# Fitting a nanobody to a strand and a helix

How does a binder grip a surface that is part oily and part polar? On this thioredoxin-like domain from Flavobacteriales, a β-strand offers backbone hydrogen bonds beside a helix, with hydrophobic and charged side chains intermingled. Every polar group a binder buries here must make up for the water it loses.

Target sequence: MKNWLFLLFCLTFTFVQAQFDLKDFNQQFKQNSKPIFLYFSTDWCGVCKIQEKEIEKHPTIKSKLNTDFYYIKLNGESEEVIEFLDQKYQPNSQNKTHSFVTEFVPNKDIAFPLWIILDENLEVLGKFSGLIKKKNFEQLFIQIKKE

Starting nanobody: QVQLVESGGGLVQAGDSLRLSCAASGRTDSIAIMAWFRQAPGKEREFVAAISRSGSFRYYADSVRGRFTISKDNAKNTVNLRMNSLKSEDTAIYYCAASKSDYIDINNPNANWDYWGQGTQVTVSS

Predicted complex (target, then binder):
């Protein structure tokens, strides 16, 4: 009785978080598959800071990213292992660009911010670099609606 | 390699519609994305619209969104651009382009296109 009530209370507390971490995403995707917006940034990327502010200042965009899709922010130069669903991707010791990024874009062509859009079956719908503004998001959301 | 041939250009009046076609031939299995660009006199070439091989992804420049529709006939390797509500500022040479990469650089949209057509003129009179 106490353990079950404690688990329910803990689940409600996790609903307060604004973003999924990757562990939560891996579990949730298996239960409810939705299209995915993968967003790669770096610590030195000024346009990435502008991109993140663009999302924050438009509540409808932020809301749709967090409710209709999975929105995953990653560091494209992470030194950590990235586990995406059941696959592990290693950092690249000879190149700052993470191997998870190079799964989608060859090293020589990488520009940040980088957006990779996947459907609910993990097929690539689109690859973009640069700033996606409000109208661009609205166009993408219409094309990629789950229903 | 790959050859791209545009057709359907012409002279129309403002408010009219026009349909451009781009036929791809040669080693078309390597093409991942196709696009339309345009170049007005005295201006740099600008991105208009792109479509993926499957047709599942479409992307438009702000200036044409809602007026232009890009579509694809997968069986014929033909990409079409239906242009509605044409304006005088749509006057340009329209180019078809193709890339082996399905990667679009929004900040430099002229980069990374492997093949280009010779263009078709669209003139919109007021």
């Amino acid at each position: 009785m106490k353990n079950w009530l404690f688990l329910l209370f803990c689940l409600t507390f996790t609903f307060v978080q604004a973003q999924f971490d990757l562990k939560d995403f891996n579990q949730q995707f298996k239960q409810n598959s939705k299209p995915i917006f993968l967003y790669f940034s770096t610590d030195w990327c000024g346009v990435c800071k502008i991109q993140e502010k663009e999302i924050e200042k438009h509540p409808t965009i932020k809301s749709k990213l967090n409710t209709d899709f999975y929105y995953i922010k990653l560091n494209g130069e992470s030194e950590e292992v990235i586990e995406f669903l059941d696959q592990k991707y290693q950092p690249n010791s000879q190149n700052k660009t993470h191997s998870f990024v190079t799964e989608f874009v060859p090293n020589k062509d990488i520009a940040f911010p980088l957006w990779i859009i996947l459907d609910e079956n993990l097929e690539v719908l689109g690859k973009f670099s640069g700033l996606i503004k409000k109208k661009n998001f609205e166009q993408l959301f219409i094309q990629i609606k789950k229903e | 390699q790959v050859q791209l041939v545009e057709s359907g250009g012409g002279l129309v009046q403002a408010g009219d519609s026009l349909r451009l076609s781009c036929a791809a031939s040669g080693r078309t299995d390597s093409i991942a994305i196709m696009a339309w660009f345009r170049q007005a006199p005295g201006k740099e070439r600008e991105f208009v619209a792109a479509i993926s091989r499957s047709g599942s992804f479409r992307y438009y420049a702000d200036s044409v969104r809602g007026r232009f529709t890009i579509s694809k006939d997968n069986a014929k390797n033909t990409v079409n651009l239906r242009m509605n509500s044409l304006k005088s500022e749509d006057t340009a040479i329209y180019y078809c382009a193709a890339s082996k990469s399905d990667y679009i650089d929004i900040n430099n949209p002229n980069a990374n296109w492997d093949y280009w057509g010779q263009g078709t003129q669209v003139t919109v009179s007021s």

Each chain is numbered sequentially, without an antibody numbering scheme. All structures and binding effects here are computed, not measured. Each variant is built on, and compared with, the best design so far.

## The strand and the helix beside it

What does Tyr103Arg do in the nanobody's CDR3 loop? The tyrosine lies against target Leu114, Lys127 and Ser129, hydrogen-bonding to Ser129 and the Asp109 backbone. Predicted affinity rises, and the substitution is kept. Arginine preserves both bonds and trades Leu114 for target Val105. The nearby acidic Asp109 may suit its charge.

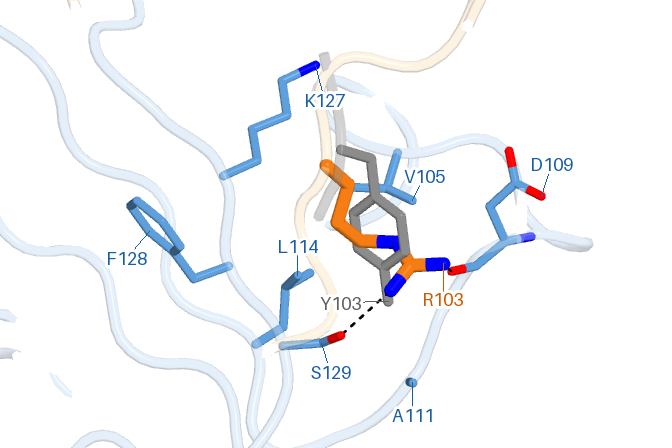
Tyr103Arg near target Asp109, Lys127 and Ser129, with the old side chain gray, the new one orange and target residues blue. In every panel, a dashed line is a polar contact in that particular model; some don't hold up in repeat predictions, and the text doesn't count them.

What about Ile106Glu? The isoleucine rests on target Phe128 and pairs backbones with Ser129. The variant scores far below the best design so far, and no reliable binding pose emerges. Burying a carboxylate against an aromatic ring is probably costly.

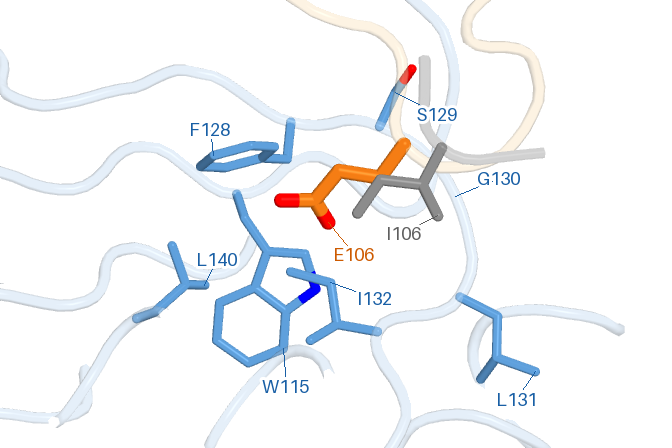
Ile106Glu laid onto the earlier pose, near target Phe128, Ser129 and Ile132.

How does Arg58Thr fare in CDR2? The arginine's backbone hydrogen-bonds to target Gln143 on the helix. The predicted effect is positive, so threonine stays. The same bond persists, leaving the gain unexplained by contacts.

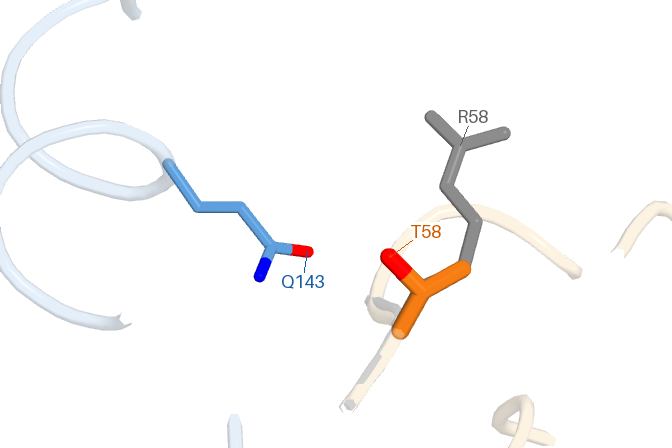
Arg58Thr beside target Gln143.

Does Asp105Asn matter, when the aspartate only grazes target Ser129? It is predicted to diminish binding sharply. Asparagine grazes the same residue, and binder Tyr59 gains contact with target Asn136, neither of which accounts for the drop.

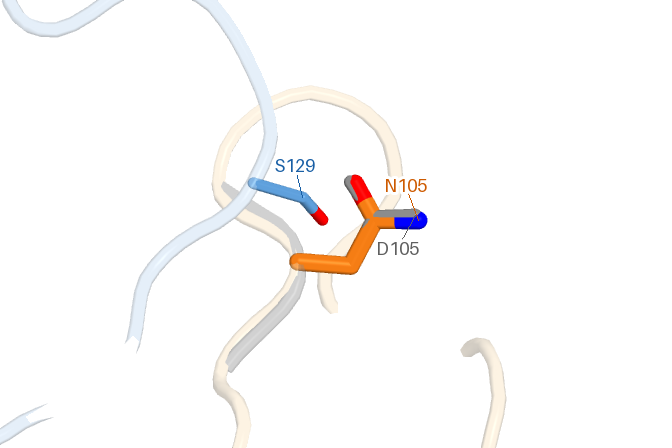
Asp105Asn beside target Ser129.

What happens with Ser52Leu, where the serine has no lasting target contact? Predicted affinity falls. Leucine reaches target Leu125, but an added hydrophobic contact is apparently not enough in this pose.

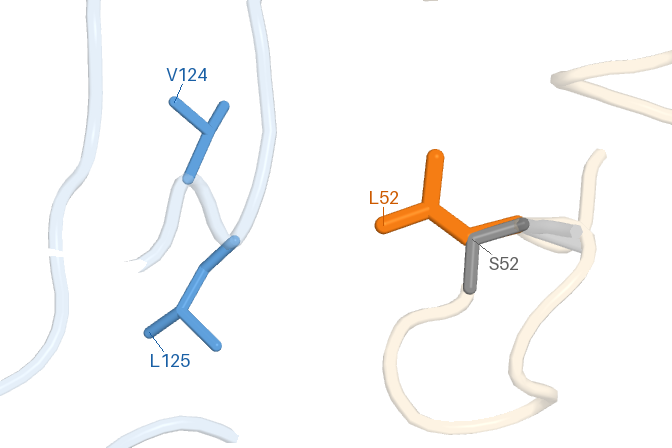
Ser52Leu near target Val124 and Leu125.

And Ser56Asn, at a residue that merely brushes target Gln143? The predicted effect is neutral, and serine remains. Asparagine engages the target just as little.

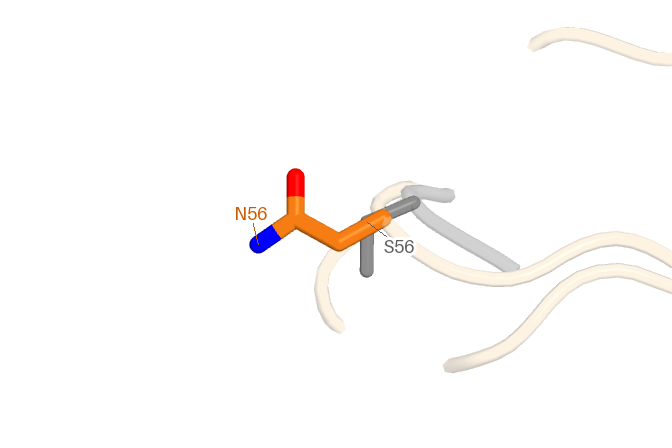
Ser56Asn, with no target residue close enough to draw.

## Both loops around Lys127 and Phe128

What do Ser56Ala, Asp102Ile and Arg103His do together? Ser56 is peripheral, Asp102 forms a salt bridge with target Lys127, and Arg103 bonds to target Asp109 and Ser129. Predicted affinity falls steeply, with no dependable pose. Disturbing two neighboring polar anchors may be responsible, though no single substitution can be blamed.

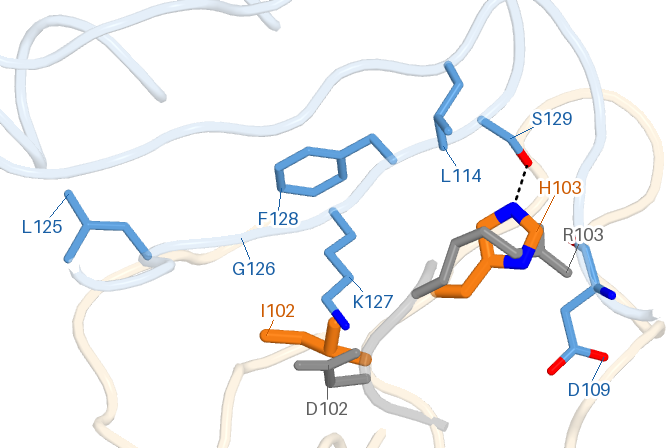
Arg103His and Asp102Ile near target Asp109, Lys127 and Ser129.

How about Ser52Leu, Gly55Ile, Arg103Leu and Ile104Phe? Ser52 and Gly55 make no steady contact, and Arg103 has its two hydrogen bonds. Ile104 touches target Phe128 and pairs with the backbone of Lys127 and Ser129. This variant scores above the best design so far, and all four substitutions carry forward.

The pose shifts. Leu52, Leu103 and Phe104 all meet target Phe128, Ile55 reaches target Glu147, and Ser54 bonds to the target's Leu125 backbone. Position 103 loses its hydrogen bonds, while 104 keeps the strand pairing. A hydrophobic cluster around Phe128 plausibly explains the gain, and why Leu52 is tolerated here after scoring lower alone.

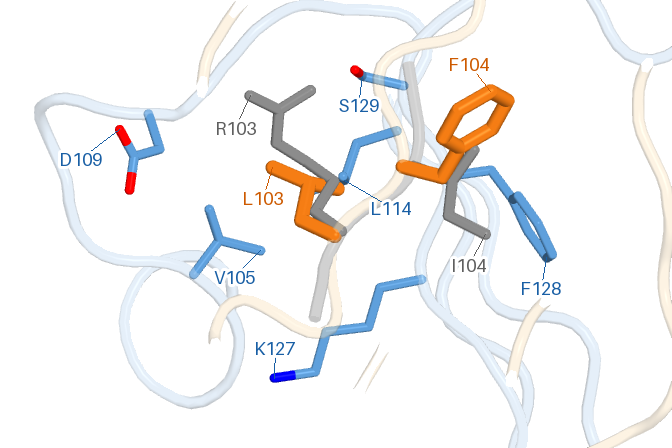
Arg103Leu and Ile104Phe near target Lys127, Phe128 and Ser129.

What does Asp105Asn do in this setting, where the aspartate hydrogen-bonds to target Ser129? Predicted affinity holds about level, and the substitution is not adopted. The bond fades to a glancing contact. The earlier penalty seems to depend on the surrounding design.

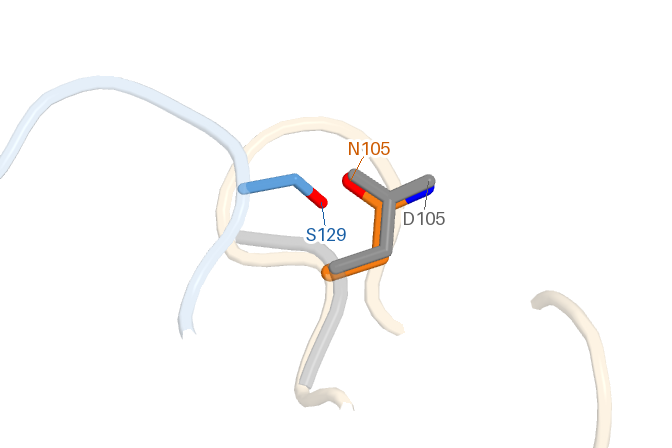
Asp105Asn next to target Ser129 in the shifted pose.

What if Asp105Asn comes with Asp102Gly and Ile106Leu? The aspartates bond to target Ser129 and Lys127 respectively, and Ile106 sits on Phe128. The trio is predicted to boost binding and is retained. The salt bridge and Asp105's hydrogen bond disappear, but Leu106 touches both Phe128 and target Ile132. Binder Ser101 now meets target Pro106 and bonds through its backbone to Lys127. Glycine may let the loop settle closer, although its share cannot be separated from leucine's.

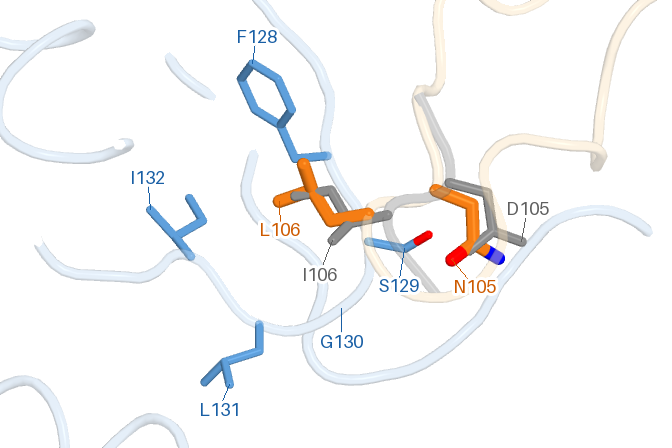
Ile106Leu and Asp105Asn near target Phe128, Ser129 and Ile132.

## CDR3 along the strand

How do Phe104Tyr, Asn105Ser, Leu106Gln and Asn112Lys fare? Phe104 and Leu106 flank target Phe128, Asn105 skims Ser129, and Asn112 touches target Asp109. The predicted effect is strongly negative. Strand pairing survives, but Gln106 leaves Phe128 and Ile132 for target Gly130 and Leu131. Lys112 gains a salt bridge to Asp109 while approaching the like charge of target Lys108. Lost hydrophobic packing at 106 would fit the glutamate result, but is only one candidate.

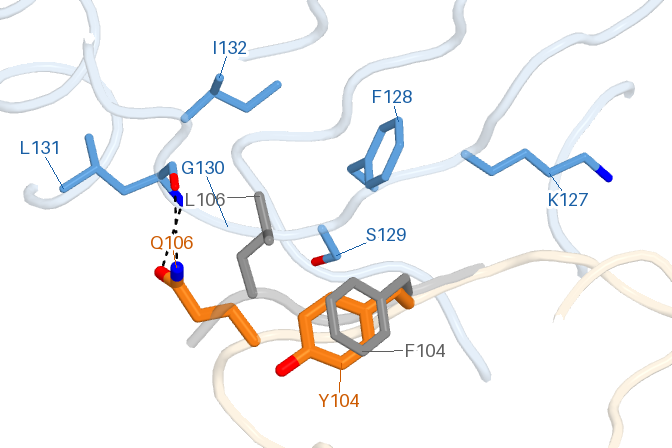
Leu106Gln and Phe104Tyr near target Phe128, Leu131 and Ile132.

What about Leu103Tyr, restoring the original residue? The leucine contacts target Val105, Asp109 and Lys127 through Ser129. Predicted affinity falls. Tyrosine keeps these contacts, adds target Leu114, and hydrogen-bonds to Ser129 and the backbone of Asp109 and Ala111. However, binder Ser101 loses target Pro106, and binder Asn107 loses Gly130 and Leu131. The rigid ring may gain its contacts at its neighbors' expense.

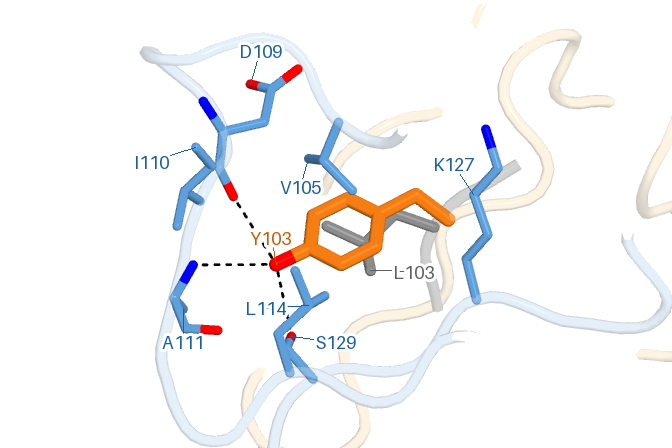
Leu103Tyr among target Asp109, Ala111, Leu114 and Ser129.

## CDR2 and the rim of the site

What follows from Ile55Asn? The isoleucine lies against target Gln143 and Glu147. The variant scores far below the best design so far. Asparagine bonds to the target's Leu125 backbone, while Ser54 loses its own bond there and Leu52 leaves Phe128. Isoleucine probably helps hold CDR2 in position.

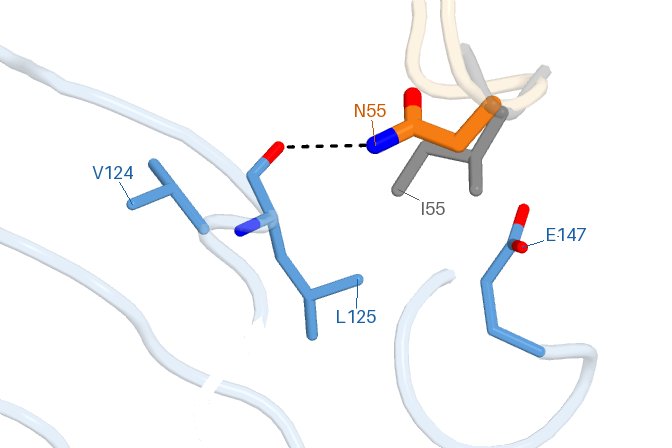
Ile55Asn near target Leu125 and Glu147, with the old binder laid onto the new pose.

What do Ser54His, Tyr59Lys, Gly102Gln and Asn112Thr bring? Ser54 bonds to target Leu125 and Asn112 touches Asp109, while Tyr59 and Gly102 only brush target Asn136 and Lys127. Together they are predicted to diminish binding greatly. His54 loses the hydrogen bond, and Lys59 and Thr112 make no steady contact. Gln102 touches Lys127, but Ser101 loses its bond there. Larger residues at 54 and 102 may crowd out these bonds.

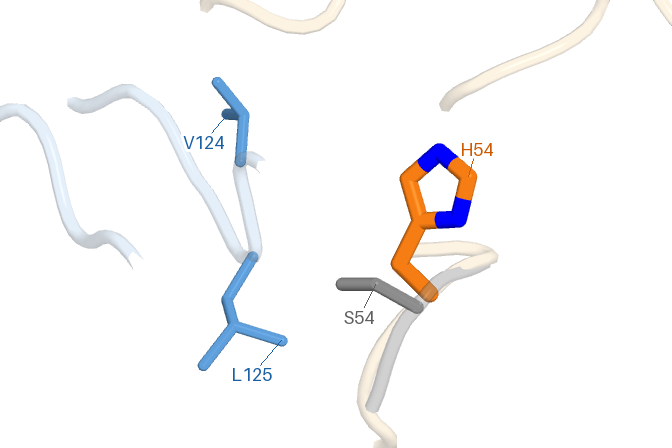
Ser54His near target Val124 and Leu125.

How does Phe57Met compare? The ring spans target Phe128 and the helix residues Asn136, Gln139 and Leu140. Its predicted effect is negative. Methionine keeps the helix contacts but loses Phe128, and binder Thr58 loses a backbone bond to Gln139. A flat ring probably bridges strand and helix better than a flexible chain.

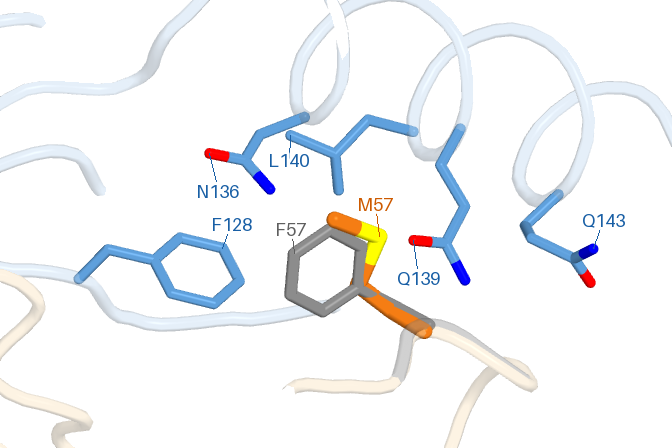
Phe57Met between target Phe128 and Asn136, Gln139 and Leu140.

What about Leu52Asn, Gly102Asp, Phe104Leu and Asn112Arg? Leu52 and Phe104 contact target Phe128, Gly102 grazes Lys127, and Asn112 touches Asp109. Predicted affinity falls a long way. Asp102 and Arg112 form salt bridges with Lys127 and Asp109, and Leu104 keeps the strand pairing. Yet Asn52 loses steady contact and Ser54 lets go of target Leu125. Exposed salt bridges seem poor compensation for a thinner hydrophobic cluster.

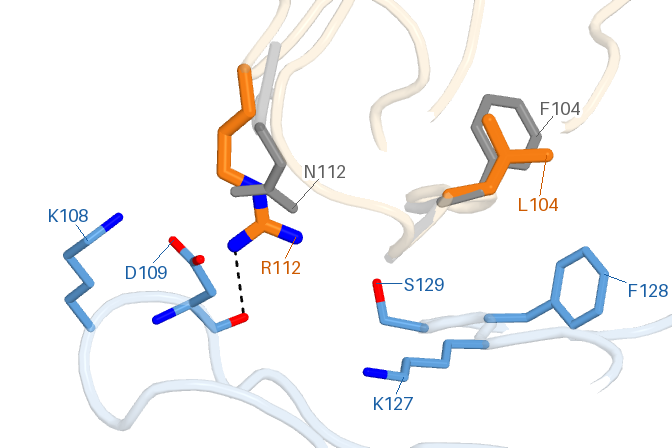
Phe104Leu and Asn112Arg near target Asp109, Lys127 and Phe128.

Does Thr58Asn change anything? The threonine now bonds to target Gln139 through both backbone and side chain. The variant scores about level with the best design so far, and threonine stays. Only the backbone bond remains, suggesting the other contributes little.

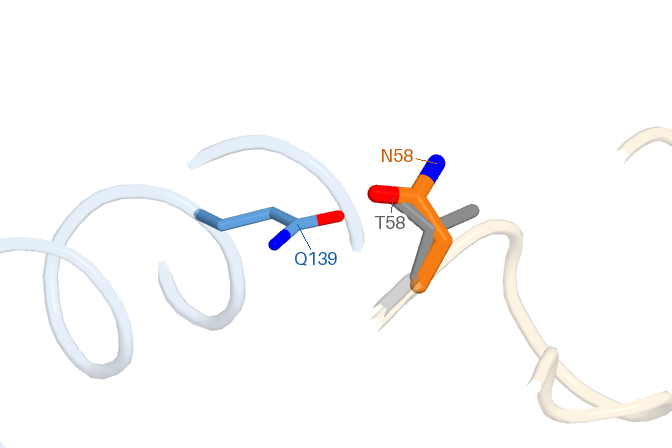
Thr58Asn beside target Gln139.

## What this target wants

The best design overall carries Ser52Leu, Gly55Ile, Arg58Thr, Asp102Gly, Tyr103Leu, Ile104Phe, Asp105Asn and Ile106Leu. It scores far above the starting nanobody, with a confidently modelled interface.

Final sequence: QVQLVESGGGLVQAGDSLRLSCAASGRTDSIAIMAWFRQAPGKEREFVAAILRSISFTYYADSVRGRFTISKDNAKNTVNLRMNSLKSEDTAIYYCAASKSGLFNLNNPNANWDYWGQGTQVTVSS

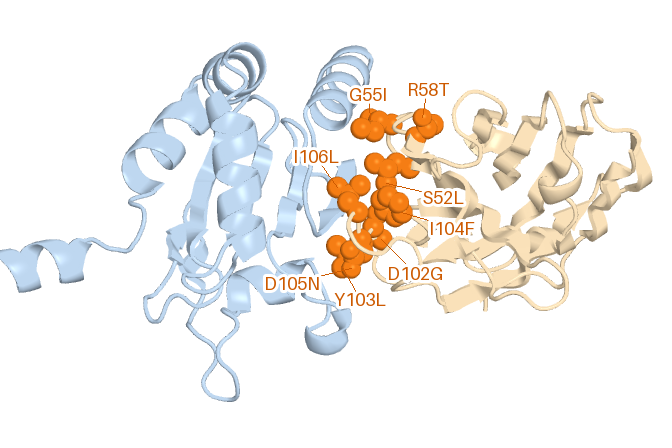
The final complex, with the target pale blue, the binder pale orange and side chains that differ from the start as orange spheres.

The predictions favor backbone pairing from binder positions 104 and 106 to target Lys127 and Ser129, with hydrophobic side chains surrounding target Phe128. In this pose that means leucines at 52, 103 and 106, phenylalanine at 104, and a ring at 57 bridging to the helix. Isoleucine at 55 is preferred to asparagine. Small residues at 54 and 102 accompany useful hydrogen bonds to the strand, though that evidence comes from combined substitutions. Position 58 accepts threonine or asparagine.

The predictions argue against polar or charged side chains at 106, tyrosine at 103, and giving up hydrophobic packing for salt bridges at the rim. They also warn against assuming a substitution transfers between designs, since Ser52Leu and Asp105Asn each score lower alone early on, yet both belong to the best design.